Mutating a nanobody against a BrnT family toxin

The target is a bacterial BrnT family toxin: MMNWAQIAGFDWNEGNSRKNSEKHSVGQSEAEAIFFNEPLLVLEDSKHSQTEARLHALGETDDARLLHITFTLRHNDTLIRVISARDMHRKERAVYEQVKKDS

The starting binder is a nanobody, numbered sequentially along its chain: QVQLVESGGGLVQAGGSLRLSCAASGSSISTYVMGWYRQAPGKQRELVAAIVVTGKTGYGDFVKGRFTISRGNAKNTVYLQMNSLSVEDTAVYYCAAKEPTTIPPPYQYWGQGTQVTVSS

All structures and effects on binding here are computed predictions, not measurements.

Could the binder mutations T54L and K56H, both in CDR2, boost affinity for the target?

Result: No, they are predicted to reduce binding greatly, and the start remains the incumbent, or best design so far. Binder K56 originally hydrogen-bonds to target Q6 and rests against target N76, while binder T54 only grazes that glutamine. The variant has no reliable pose, and neither mutation can be blamed alone.

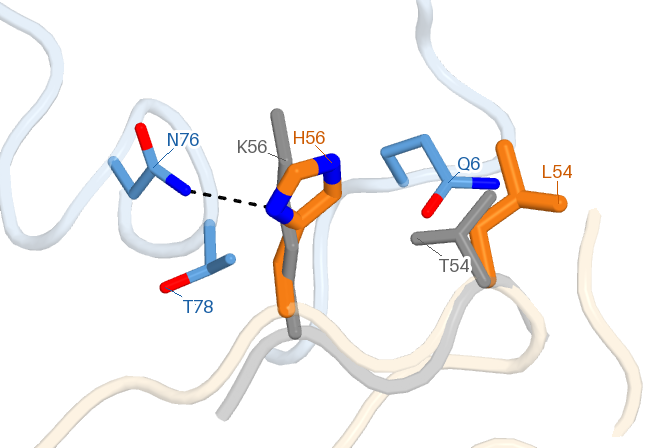
K56H and T54L with target Q6, N76 and T78, showing old side chains in gray, new ones in orange and target residues in blue. The close-ups each come from a single predicted structure, whose polar contacts are dashed; some don't hold up in repeat predictions, and the text doesn't count them.

Would a variant with K56S in CDR2 and T102V in CDR3 bind better or worse than the incumbent?

Result: Neither; predicted binding is about the same, and the incumbent stays. The short serine only brushes target Q6, N76 and T78. The hydrogen bonds from binder positions 56, 101 and 102 to target Q6, A5 and W4 all disappear, suggesting that they are not essential.

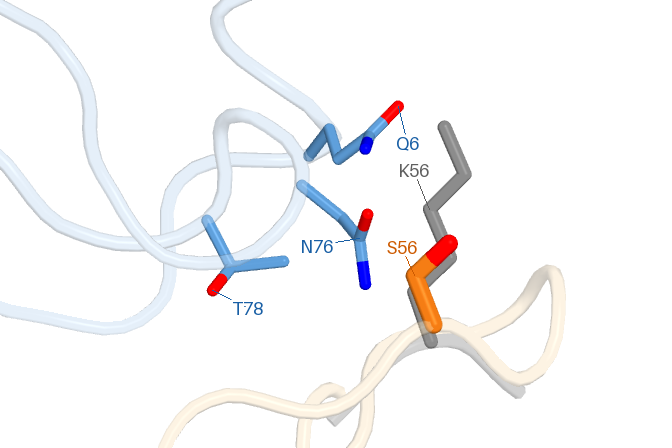
K56S with target Q6, N76 and T78.

Where does P105A, in CDR3, belong: stronger binder, weaker binder, or no change?

Result: Stronger binder, by prediction, and it becomes the incumbent. Proline and alanine alike hardly touch target F36, but neighboring binder P104 now packs against that ring, while binder T102 loses its hydrogen bond to target W4. Removing one of three consecutive prolines may let the loop settle against the aromatic surface.

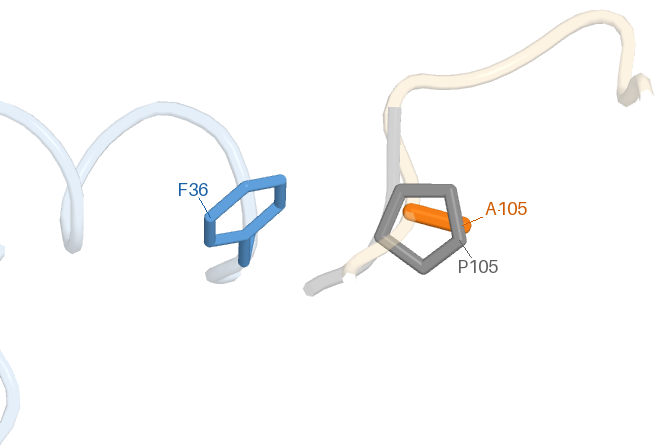
P105A with target F36.

Could Y107L, in CDR3, strengthen binding?

Result: No, predicted binding falls sharply. The binder's tyrosine lies against target A8 and hydrogen-bonds to its backbone. Leucine has neither the ring nor the hydroxyl, which may be why this variant cannot be placed on the target with confidence.

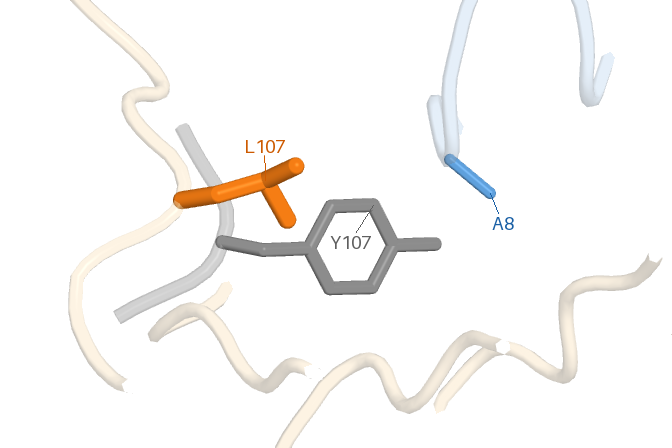
Y107L with target A8.

Suppose you could order the CDR3 variant P104S. Does it bind better or worse than the incumbent?

Result: Neither; it is expected to bind about equally well, and proline stays. Serine keeps the contacts with target W4, F35 and F36, and binder I103 gains one with target E38. This aromatic patch apparently accepts either small residue.

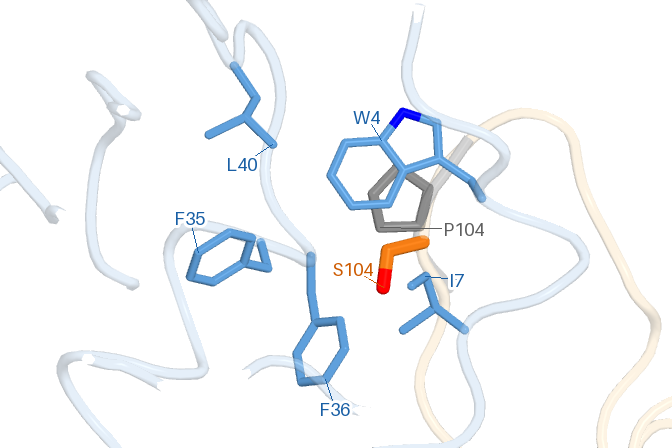
P104S with target W4, I7, F35, F36 and L40.

Which bin fits Y107F, in CDR3: stronger, weaker, or no change?

Result: A much weaker binder is predicted, with no convincing pose. Phenylalanine keeps the ring but lacks the hydroxyl available to bond with the backbone of target A8. Together with the leucine variant, this suggests that hydrophobic contact alone is not enough here.

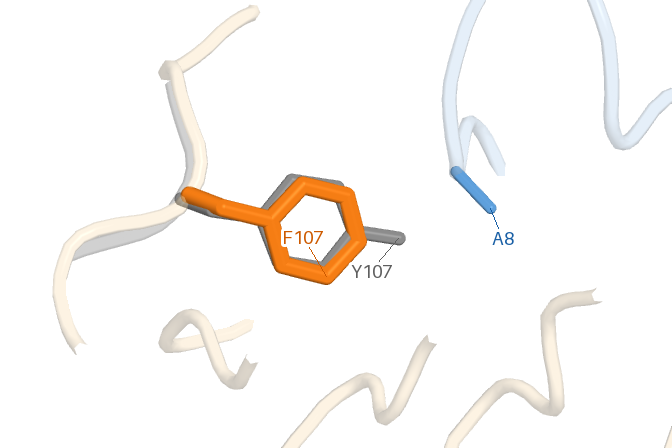
Y107F with target A8.

Could T54D, in CDR2, raise affinity?

Result: Yes, it is predicted to boost binding, and it joins P105A in the incumbent. Threonine has no consistent target contact at this stage, and aspartate only skims target Q6. The added negative charge may help, but the contacts do not explain the gain.

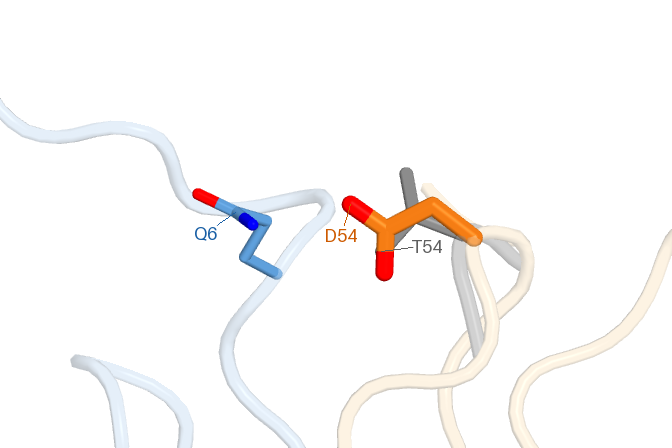
T54D with target Q6.

Does a variant with A50V, in CDR2, bind better or worse than the incumbent?

Result: Worse; modelled binding drops. Valine presses against target A8, which alanine scarcely reaches, but binder D61 loses a hydrogen bond to target N13. The extra bulk may nudge the binder enough to disturb that contact.

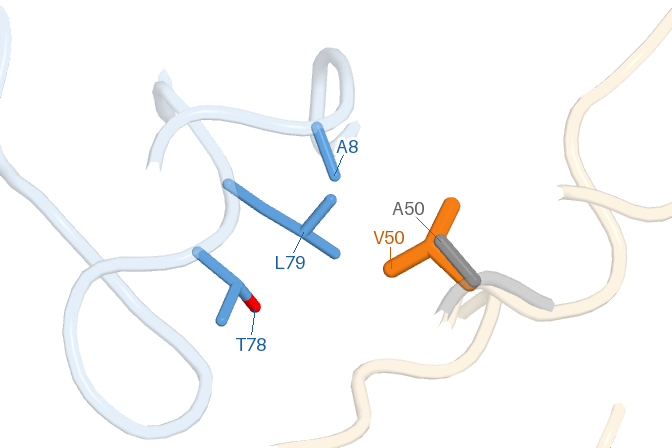
A50V with target A8, T78 and L79.

How would you sort G58D, in CDR2: stronger binder, weaker binder, or no change?

Result: Far weaker, according to the prediction. The binder's glycine sits in light contact with target H75, T78 and L79, and with aspartate no dependable pose emerges. There may be too little room for a side chain, or the backbone may need glycine's flexibility.

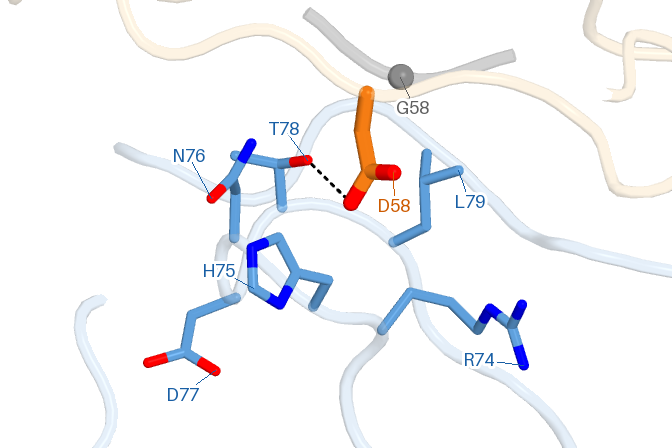
G58D with target R74, H75, N76, D77, T78 and L79.

Could G58K and Y59Q, together in CDR2, improve binding?

Result: No, computed binding is much poorer. The binder adopts a different pose, in which its K58 meets target Q6 and its Q59 has no stable partner. The backbone hydrogen bond between binder Y59 and target H75 is gone. Losing glycine may contribute, but this variant cannot separate the two mutations.

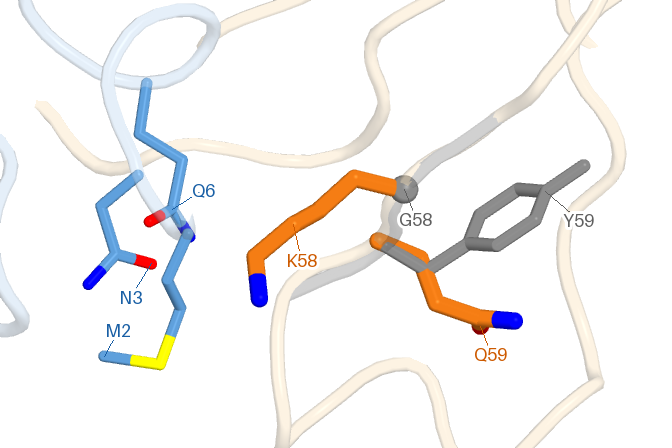
G58K and Y59Q with target M2, N3 and Q6, with the old binder laid onto the new pose.

Suppose the choice is G58N alone. Does it bind better or worse than the incumbent?

Result: Much worse; predicted binding drops steeply. Asparagine packs against target H75 and L79 and hydrogen-bonds to target T78, which binder K56 now also contacts. However, binder Y59 and D61 lose their hydrogen bonds to target H75 and N13. Even an uncharged side chain seems to disrupt the fit that glycine allows.

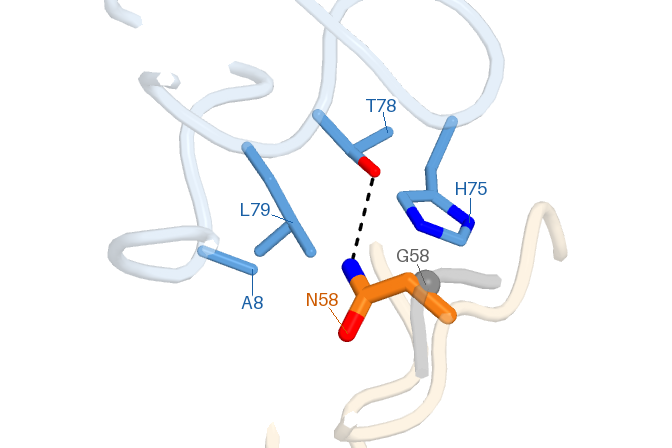
G58N with target A8, H75, T78 and L79.

Does P100M, in CDR3, give a stronger binder, a weaker binder, or no change?

Result: A far weaker binder is expected. Methionine contacts target A5 just as proline does, but binder P104 loses its packing against target F35. Proline's rigidity may help hold the rest of the loop in place.

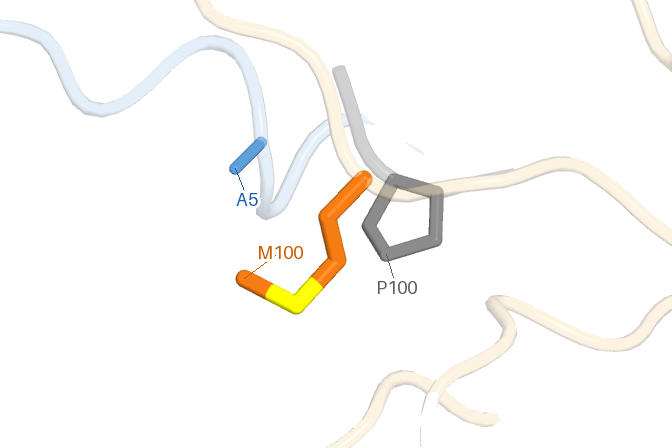
P100M with target A5.

Could V52L, in CDR2, boost affinity?

Result: No, it is predicted to reduce binding severely. Leucine trades valine's contact with target T78 for target Q6 and A8. Binder Q44, L47 and K56 gain contacts with target Q28, G9 and T78, but binder D61 lets go of target N13 and binder P100 leaves target A5. The longer side chain appears to shift the interface, at a cost the new contacts do not repay.

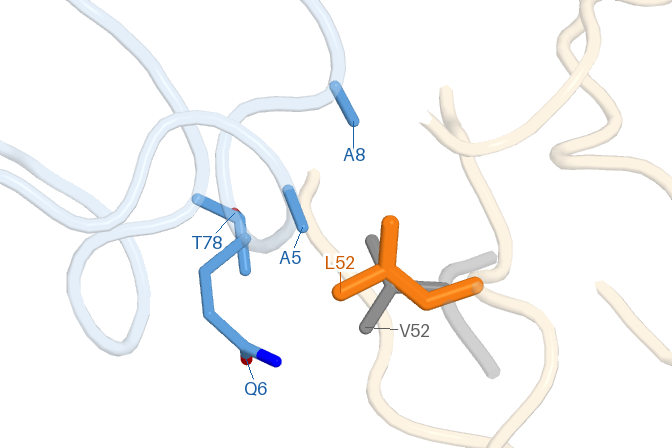
V52L with target A5, Q6, A8 and T78.

Would V33Y, in CDR1, bind better or worse than the incumbent?

Result: Far worse; modelled binding plunges. The binder's valine fits against target A8, whereas the tyrosine variant yields no trustworthy pose. A large aromatic ring probably crowds this spot.

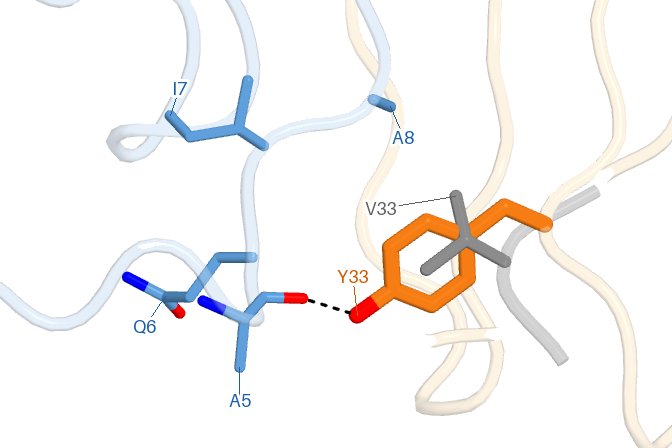
V33Y with target A5, Q6, I7 and A8.

Which bin suits D54S, in CDR2: stronger, weaker, or no change?

Result: Weaker, by prediction, so aspartate stays. Serine loses the faint contact with target Q6, although binder K56 gains packing against target T78. Aspartate outranks both serine and threonine, hinting at a role for charge that these contacts cannot confirm.

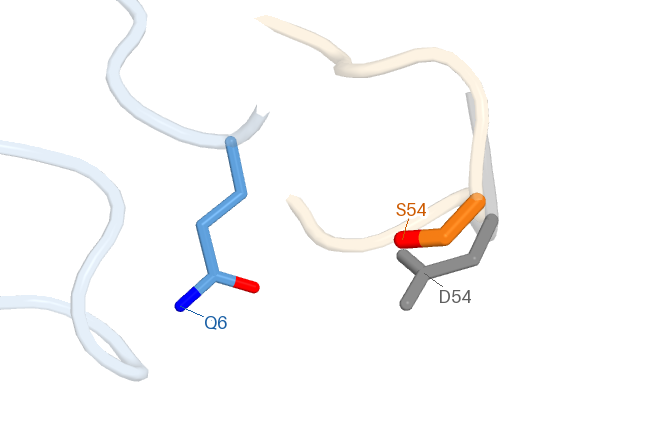
D54S with target Q6.

Could V33I in CDR1, combined with I103M in CDR3, strengthen binding?

Result: Yes, binding is predicted to improve, and both mutations enter the incumbent. Binder I33 keeps valine's contact with target A8. At binder position 103, isoleucine only brushes target W4 and E38, while methionine lies against that glutamate. Either mutation could give a snugger fit, and neither is tested alone.

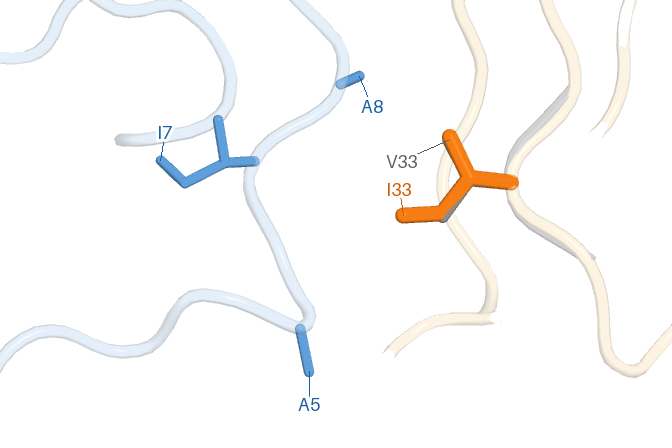
V33I with target A5, I7 and A8.

The best design overall carries V33I, T54D, I103M and P105A: QVQLVESGGGLVQAGGSLRLSCAASGSSISTYIMGWYRQAPGKQRELVAAIVVDGKTGYGDFVKGRFTISRGNAKNTVYLQMNSLSVEDTAVYYCAAKEPTTMPAPYQYWGQGTQVTVSS

It is predicted to bind far better than the start, with moderate confidence in the modelled interface.

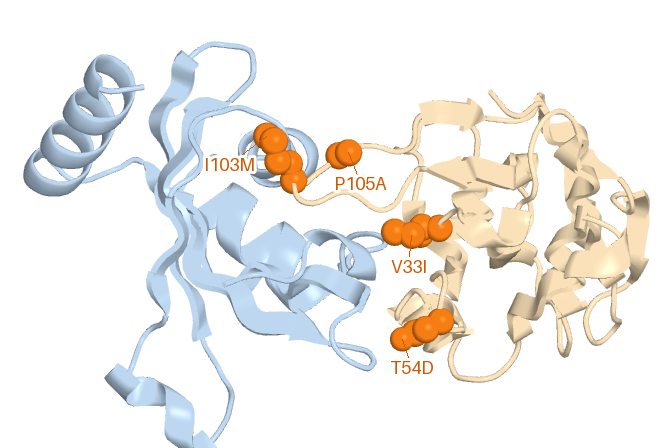
The whole final complex, with the target in pale blue, the binder in pale orange and side chains that differ from the start as orange spheres.

What does this target want from a binder? The predictions favor a close fit around target A5 to A8. That means tyrosine at binder position 107, apparently for its hydroxyl, proline at 100, and valine or isoleucine at 33. Binder K98 also hydrogen-bonds to the backbone of target I7, though no variant tests it. Against target W4, F35 and F36, proline or serine serves at binder position 104, with alanine preferred to proline at 105. Methionine at 103 is accommodated beside target E38.

In the binder's CDR2, the predictions favor compact residues: glycine at 58, facing target H75, T78 and L79, alanine at 50 and valine at 52, along with aspartate at the edge position 54. They argue against enlarging positions 50, 52 or 58, placing tyrosine at 33 or methionine at 100, and substituting a purely hydrophobic residue at 107.